# Design review: a nanobody against an AlpA family regulator

A lysine stood out in this binding site, bringing a positive charge to a helix that also presented a tryptophan, a phenylalanine and a leucine. It belonged to the target, an AlpA family transcriptional regulator from Gammaproteobacteria. All structures and binding outcomes here were computed, and none was measured.

Target sequence: MRELRDDSLIDMKFMIEDAGYTAKYFYSQINAGKLPKPIKLGRTSRWMYADYQNWKRSFLSPLKNAS

Starting nanobody: QVQLQESGGGLVQPGGSLRLSCAASGFISSSSNMNWVRQAPGEGREWVSSIRWGSGSTYYADSVKGRFTIARDNVKNTLYLLMDSLKSDDTAVYYCARMLLGGGADGEPSISWGQGTQVTVSS

In silico complex, binder last:
């Protein structure tokens, strides 16, 4: 069983598999300011798990920032 | 398409408990996120809790952690919210929502909403 915390780092592959969107869609969401820009670790991009989860919730309502 | 019907709301005193139910008609895919969202009078909607339908992974807003429990019953096709230690700030209409993100295409998620059930916490 995989255990993720709010500060766990995830990659594009994780988000594609979890949400069923393409990388193109996620980059459009970043460019629109809806999904936060990635954290750069060398040449790789990572997102905080909490930021990704908050992005998903934003489709349900304007959320007050809780994380 | 999924149709959702909430029930179980009511008037309760502070410190009390309620169990909300959301009966779904139609197919809920394993990748669906089932959600409780509430709206207090004069305010916007506030996400409360979610469960990933297939895995059963649960998520909670900080304001309800430790007090609310989300659960699902795959056989009855029903979502639950067990609310304990209720406070006046929990007064709201509670909505059940099914969200399916990608679903094979980029674009807005597929979201179905219930009609809502009123929870009132008042001394």
């Amino acid at each position: 069983m995989r255990e993720l915390r709010d500060d766990s780092l995830i990659d594009m592959k994780f988000m594609i598999e979890d949400a069923g969107y393409t990388a193109k869609y996620f980059y459009s969401q970043i460019n629109a300011g809806k999904l936060p820009k990635p954290i750069k670790l060398g040449r790789t991009s990572r997102w905080m798990y909490a930021d990704y989860q908050n992005w998903k919730r934003s489709f349900l309502s304007p959320l007050k920032n809780a994380s | 398409q999924v149709q959702l019907q909430e029930s179980g709301g009511g008037l309760v005193q502070p410190g009390g408990s309620l169990r909300l139910s959301c009966a779904a008609s139609g197919f809920i895919s394993s990748s669906s996120n089932m959600n409780w969202v509430r709206q207090a009078p004069g305010e916007g909607r506030e996400w409360v809790s979610s469960i990933r339908w297939g895995s059963g992974s649960t998520y909670y807003a900080d304001s309800v952690k430790g007090r609310f429990t989300i659960a699902r019953d795959n056989v009855k096709n029903t979502l639950y919210l067990l609310m304990d230690s209720l406070k006046s700030d929990d007064t709201a209409v509670y909505y059940c929502a099914r969200m399916l993100l990608g679903g094979g295409a980029d674009g807005e998620p597929s979201i179905s909403w219930g009609q809502g059930t009123q929870v009132t916490v008042s001394s």

Numbering runs sequentially along each chain, not by an antibody scheme. At the start, binder L101 in CDR3 lay against that lysine, target K56, and against target A19, Y21 and F59. Binder N35, V37, M99, I111 and W113 surrounded target L60. From CDR2, binder R52 paired with target D18, while binder D106 and G107 in CDR3 met target Y21, T22 and Y25. Each trial mutated the working design, meaning the best one so far.

## Trial 1: Y59D, D106V, I111M

Binder Y59 had hydrogen-bonded to target Y49, binder D106 had bonded to target T22, and binder I111 had rested on target F59 and L60. Predicted affinity fell steeply, and the starting design stayed. The variant could not be placed reliably on the target, so the loss could not be traced to any one mutation.

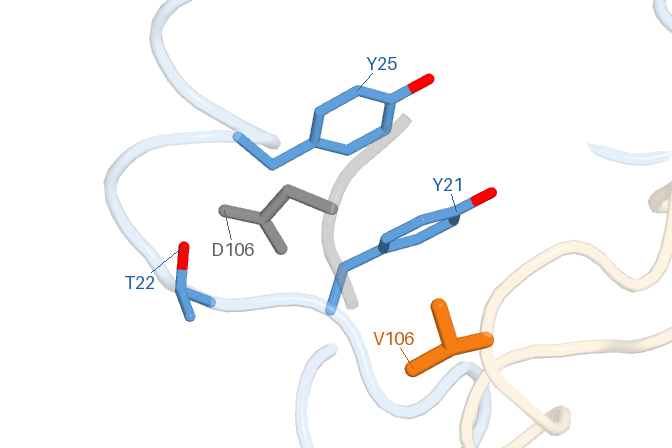
D106V, overlaid on the earlier pose, is shown with the old side chain gray, the new one orange and target Y21, T22 and Y25 blue. In every panel, a dashed line is a polar contact in that particular model; the text counts only contacts that most of the models share.

## Trial 2: L101F, G107P, E108G

Binder L101 had sat among target A19, Y21, K56 and F59. The backbone of binder G107 had bonded to target Y21 and Y25, which binder E108 only grazed. The variant greatly underperformed in silico and was dropped. F101 reached target W55 and G108 bonded to target Y21, but P107 made little contact and binder D106 lost its bonds to target T22. Proline and a relocated glycine may have reshaped the loop.

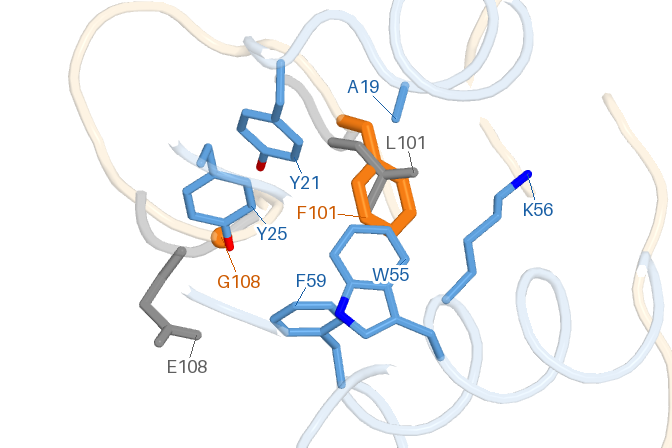
L101F and E108G are shown with target A19, Y21, Y25, W55, K56 and F59.

## Trial 3: M99L, G107P

Binder M99 had leaned on target K56 and L60, and binder G107 had bonded to target Y21 and Y25. The pair was expected to reduce affinity and was not kept. L99 met target F59 and L60, and P107 retained the bond to target Y21. However, binder G102 and D106 lost their bonds to target A19 and T22, suggesting that proline's rigid ring disturbed its neighbours.

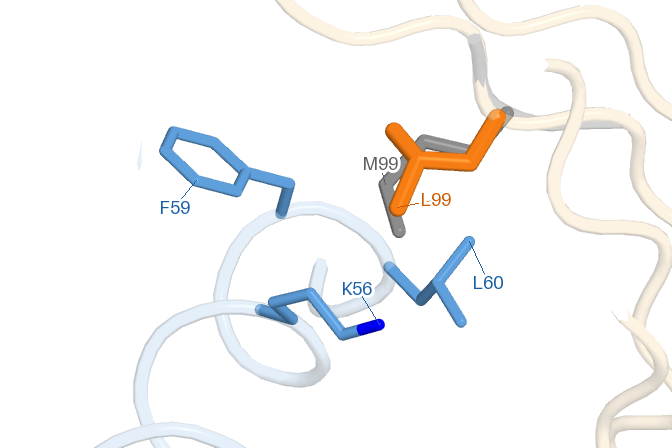
M99L is shown beside target K56, F59 and L60.

## Trial 4: L101I, G107S

Binder L101 had occupied the hydrophobic patch around target Y21 and F59, with binder G107 bonding to target Y21 and Y25. This variant was far inferior by the score, leaving the working design unchanged. No dependable complex emerged, so contacts offered no explanation.

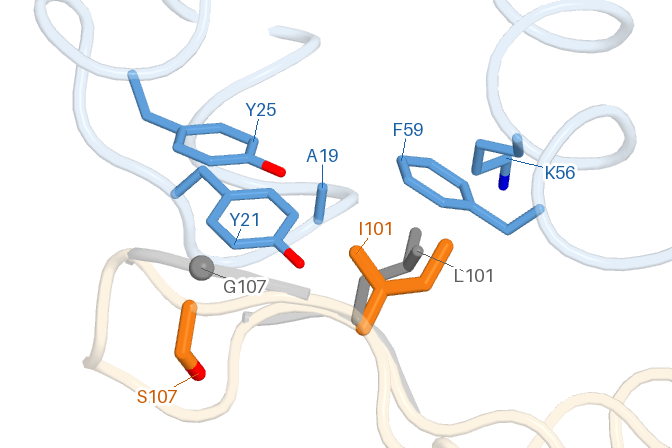
L101I and G107S are shown with target A19, Y21, Y25, K56 and F59.

## Trial 5: S31R, N33D, A105D

Binder S31 had lacked a steady partner, while binder N33 and A105 had only brushed target K56 and Y21, respectively. Predicted affinity rose, and this became the working design. D33 formed a salt bridge with target K56, R31 bonded to the backbone of target A19, and D105 made no lasting contact. Binder Y59 moved its hydrogen bond from target Y49 to D6. Giving the target lysine an opposite charge was a plausible source of the gain.

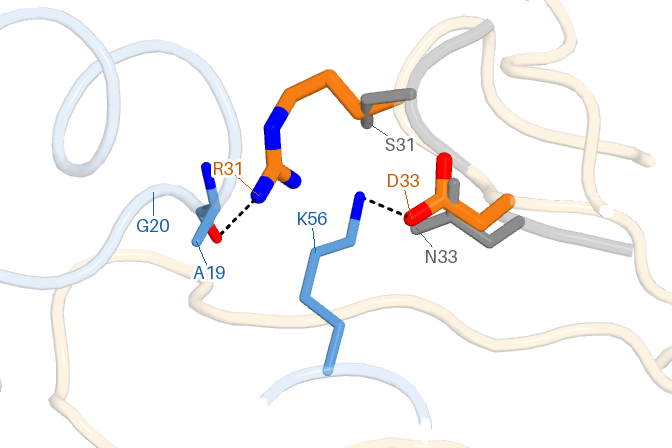
S31R and N33D are shown near target A19, G20 and K56.

## Trial 6: R52K, E108R

Binder R52 had held target D18 by a salt bridge and a backbone hydrogen bond, and binder E108 had skimmed target Y21. The variant was about level by the score and was not adopted. K52 preserved those polar links and R108 stayed peripheral, so lysine appeared able to supply the positive charge in this setting.

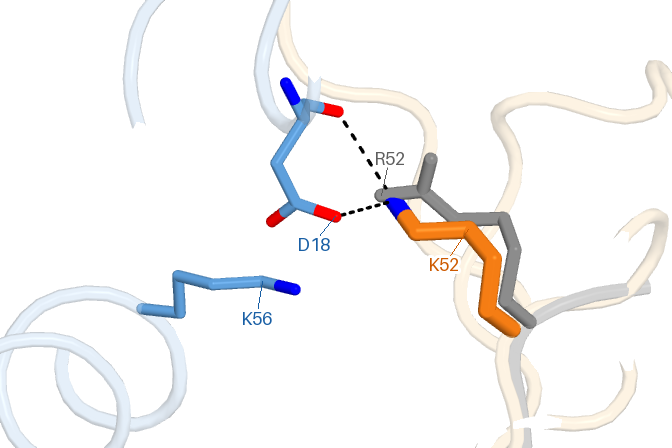
R52K is shown with target D18 and K56.

## Trial 7: R52Y, Y59S, G107Y

Binder R52 had paired with target D18, binder Y59 had covered target D6, Y49 and Q53, and binder G107 had bonded to target Y21. The set was expected to reduce affinity sharply and was discarded. Y107 lay against target Y25, but Y52 scarcely reached target D18 and S59 only grazed target R57. Losing a salt bridge and a broad aromatic contact probably weakened CDR2's hold.

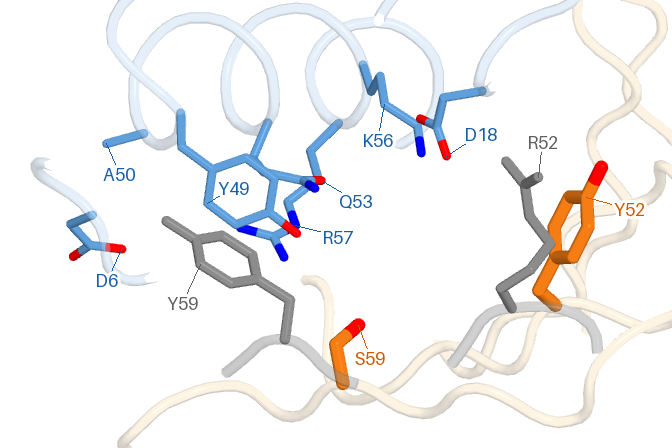
Y59S and R52Y are shown with target D6, D18, Y49, Q53 and R57.

## Trial 8: Y59H, M99Q, G107M

Binder Y59 had bonded to target D6, binder M99 had spanned target K56, F59 and L60, and binder G107 had bonded to target Y21. The variant underperformed in silico and was set aside. H59 bonded to target Y49 instead, Q99 bonded to the backbone of target K56, and M107 kept glycine's bond. Binder positions 99 and 101 stopped packing against target F59, so reduced hydrophobic cover may have contributed.

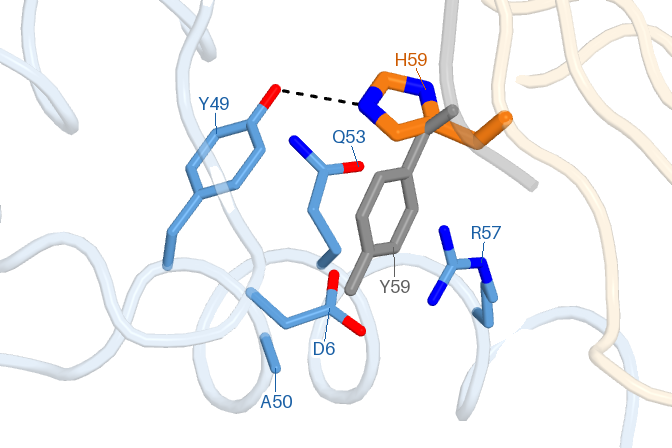
Y59H is shown among target D6, Y49, A50, Q53 and R57.

## Trial 9: R52K, L101F, D106S

Binder R52 had paired with target D18, binder L101 had filled the hydrophobic patch, and binder D106 had bonded to target T22. Predicted affinity hardly moved, so the working design stood. K52 kept the salt bridge and F101 added target W55. S106 let go of target T22, but binder G104 and D105 bonded to it instead, which may have compensated.

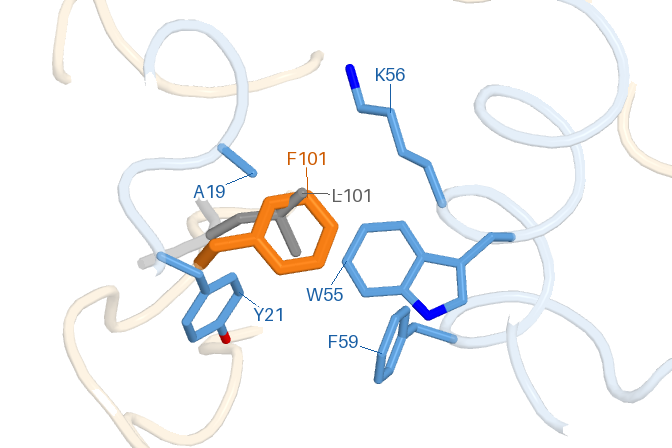
L101F is shown amid target A19, Y21, W55, K56 and F59.

## Trial 10: L101V, G107I, I111G

Binder L101 and I111 had shared target F59 and also covered target Y21 and L60, respectively. Binder G107 had bonded to target Y21. A large fall in predicted affinity ruled the variant out. I107 kept the backbone bond, but V101 packed only against target A19 and K56, and G111 made little contact. The smaller residues probably left the target's hydrophobic surface poorly covered.

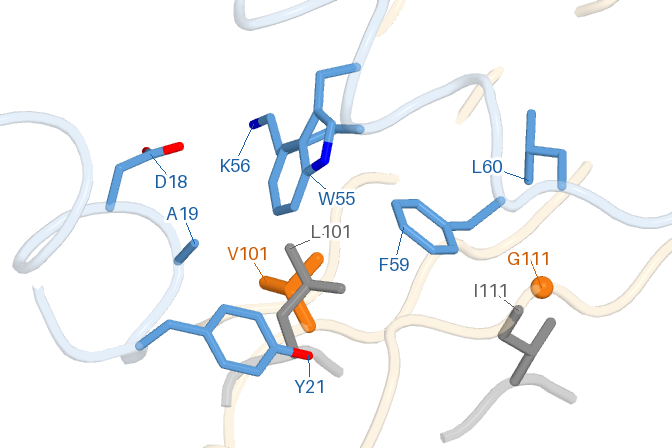
L101V and I111G are shown with target A19, Y21, K56, F59 and L60.

## Trial 11: R31S, D105A

These mutations restored starting residues. Binder R31 had bonded to the backbone of target A19, and binder D105 had lacked a steady partner. The variant performed about equally in silico, and the working design kept R31 and D105. S31 lost the bond, while A105 only brushed target G20 and Y21. Since this variant differed from the start by N33D alone, that mutation most likely carried the gain in trial 5, through its salt bridge to target K56.

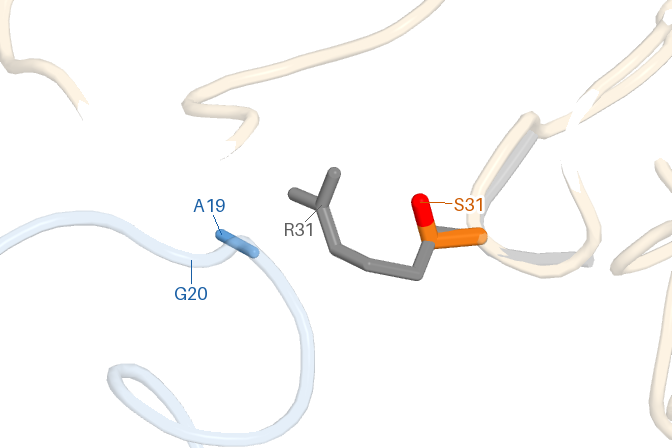
R31S is shown next to target A19 and G20.

## Trial 12: D33W, L100G, D106G

Binder D33 had paired with target K56, binder L100 had made no steady contact, and binder D106 had engaged target Y21, T22 and Y25. By the score the result was far inferior, and it was rejected. W33 lay against target D18 and K56 and bonded to the former's backbone, while the new glycines contributed almost no contact. The lost salt bridge was a likely cost, possibly compounded by a floppier CDR3.

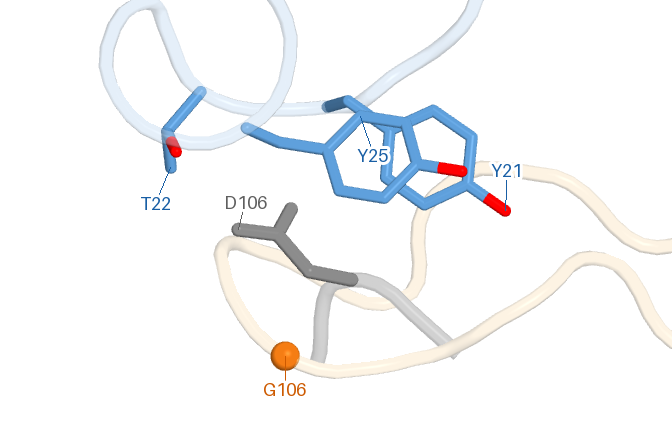
D106G is shown with target Y21, T22 and Y25.

## Trial 13: A97F, L101F, P109R

Binder A97 had just reached target L60, while binder L101 and P109 had pressed on target F59. The variant underperformed heavily in silico and went no further. Its placement was too uncertain to read contacts. F101 had been tolerated in trial 9, so suspicion fell more on the bulk of F97 or the loss of P109.

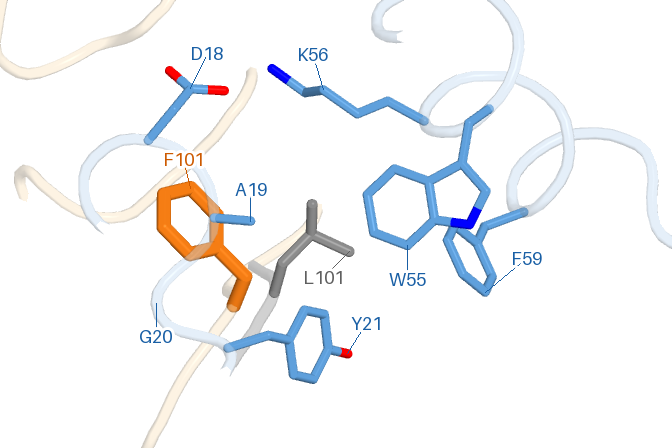
L101F, overlaid on the earlier pose, is shown with target A19, Y21, W55, K56 and F59.

## Trial 14: N35I, L101I

Binder N35 had touched target L60, and binder L101 had contacted target A19, Y21, K56 and F59. The pair was expected to leave affinity about unchanged and was not retained. The isoleucines kept those contacts, and I101 added target W55. Isoleucine thus seemed acceptable at 101, hinting that G107S had been the problem in trial 4, although the backgrounds differed.

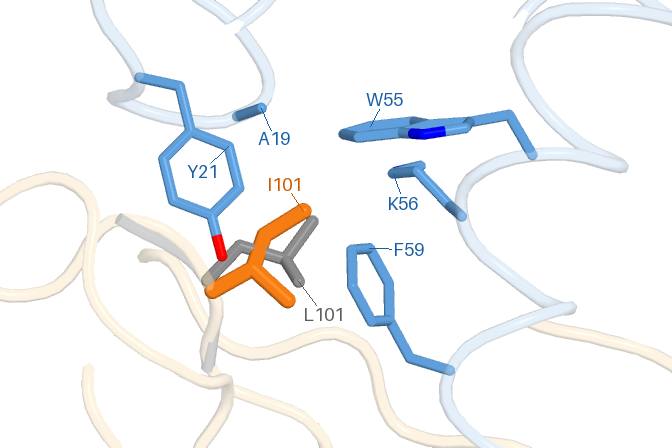
L101I is shown among target A19, Y21, W55, K56 and F59.

## Trial 15: Y59D, D106M

Binder Y59 had lain across target D6, Y49 and Q53, and binder D106 had bonded to target T22. Predicted affinity fell, and neither mutation was kept. D59 formed a salt bridge with target R57, and M106 only skimmed target Y25. Binder G104 and D105 took over at target T22, as in trial 9, so the missing tyrosine ring was the likelier cost, despite the new charge pair.

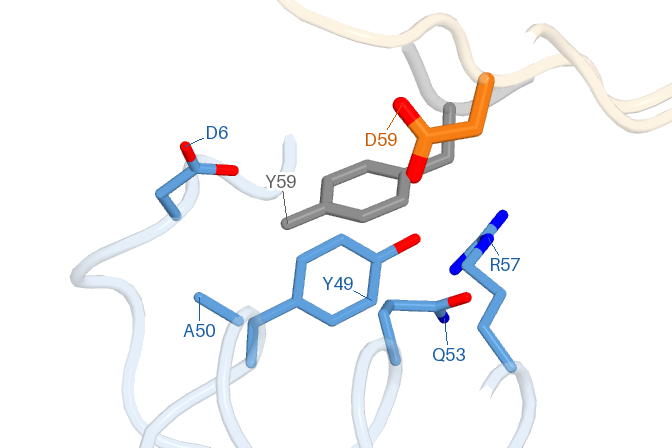
Y59D is shown with target D6, Y49, A50, Q53 and R57.

## Trial 16: M99L, L101F, E108R

Binder M99 had spanned target K56, F59 and L60, binder L101 had sat in the adjoining patch, and binder E108 had grazed target Y21. The variant outperformed the working design in silico and replaced it. F101 extended to target W55, L99 and R108 made only light contact, and binder G104 and D105 bonded to target T22. Fuller aromatic packing may have helped, but F101 had brought no net gain in other combinations, so the credit belonged to the set.

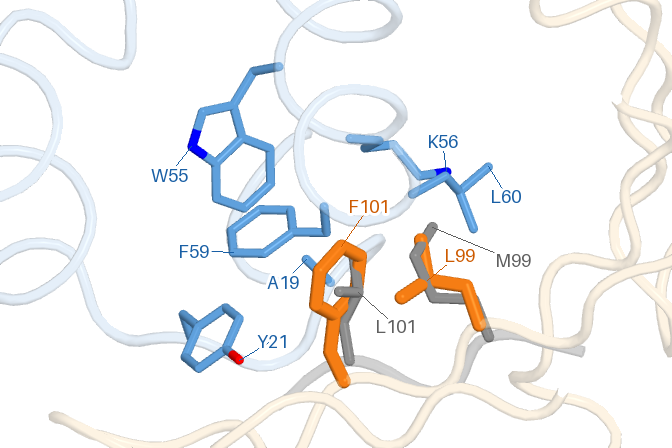
L101F and M99L are shown with target A19, Y21, W55, K56, F59 and L60.

## Trial 17: R52K, S57T

Binder R52 had paired with and rested against target D18, whereas binder S57 had no regular partner. Predicted affinity fell sharply, and the working design stayed. K52 kept the salt bridge but not the packing, T57 made no steady contact, and binder Y59 lost its bond to target D6. These modest changes did not explain so large a drop, since R52K had been tolerated earlier.

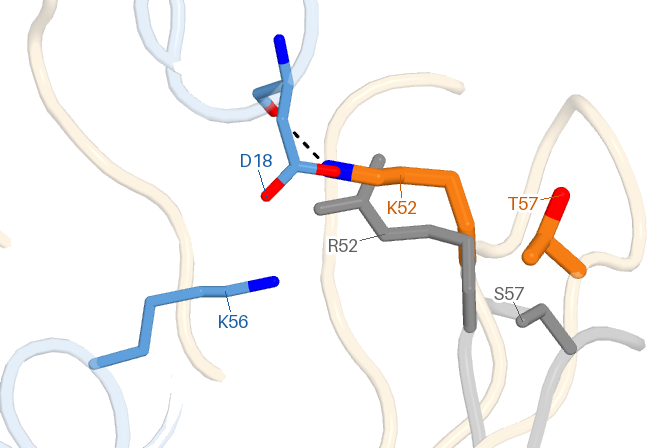
R52K and S57T are shown with target D18 and K56.

## Trial 18: N35I, S57T

Binder N35 had rested on target L60, and binder S57 had made no steady contact. Together the mutations were expected to enhance affinity, and both were carried forward. I35 stayed on target L60 and T57 lightly touched target R2, while binder L99 and I111 gained packing against target K56 and L60, respectively. A nonpolar neighbour plausibly suited the target leucine, but N35I had brought no net gain in trial 14, and neither mutation was tested alone.

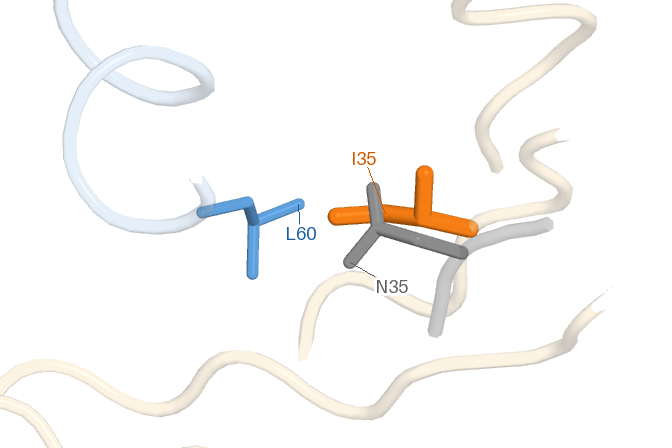
N35I is shown against target L60.

## The final design

The best design came from trial 18 and far outperformed the start in silico, with a confidently predicted interface. It carried S31R, N33D, N35I, S57T, M99L, L101F, A105D and E108R.

Final sequence: QVQLQESGGGLVQPGGSLRLSCAASGFISSRSDMIWVRQAPGEGREWVSSIRWGSGTTYYADSVKGRFTIARDNVKNTLYLLMDSLKSDDTAVYYCARLLFGGGDDGRPSISWGQGTQVTVSS

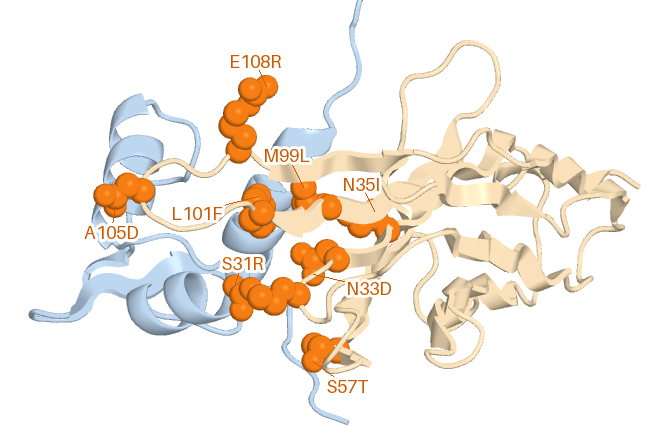
The whole final complex is shown with the target pale blue, the binder pale orange and side chains that differ from the start as orange spheres.

## What this target wants from a binder

The predictions favored a well-covered hydrophobic core. Binder position 101 needed a large nonpolar side chain, with phenylalanine reaching target A19, Y21, W55, K56 and F59. Binder I35, P109, I111 and W113 between them covered target F59 and L60.

Around that core, they favored aspartate at binder 33 opposite target K56, the best-isolated gain, and a positive charge at binder 52 opposite target D18, where arginine was safer than lysine. Tyrosine at binder 59 suited target D6, Y49 and Q53. Hydrogen bonds to target T22 could come from binder D106 or from binder G104 and D105.

The predictions disfavored variants that shrank the core side chains or removed either of those salt bridges. Every variant replacing binder Y59, G107, P109 or I111 also lost predicted affinity, though always alongside other mutations, so keeping those residues was the safer course.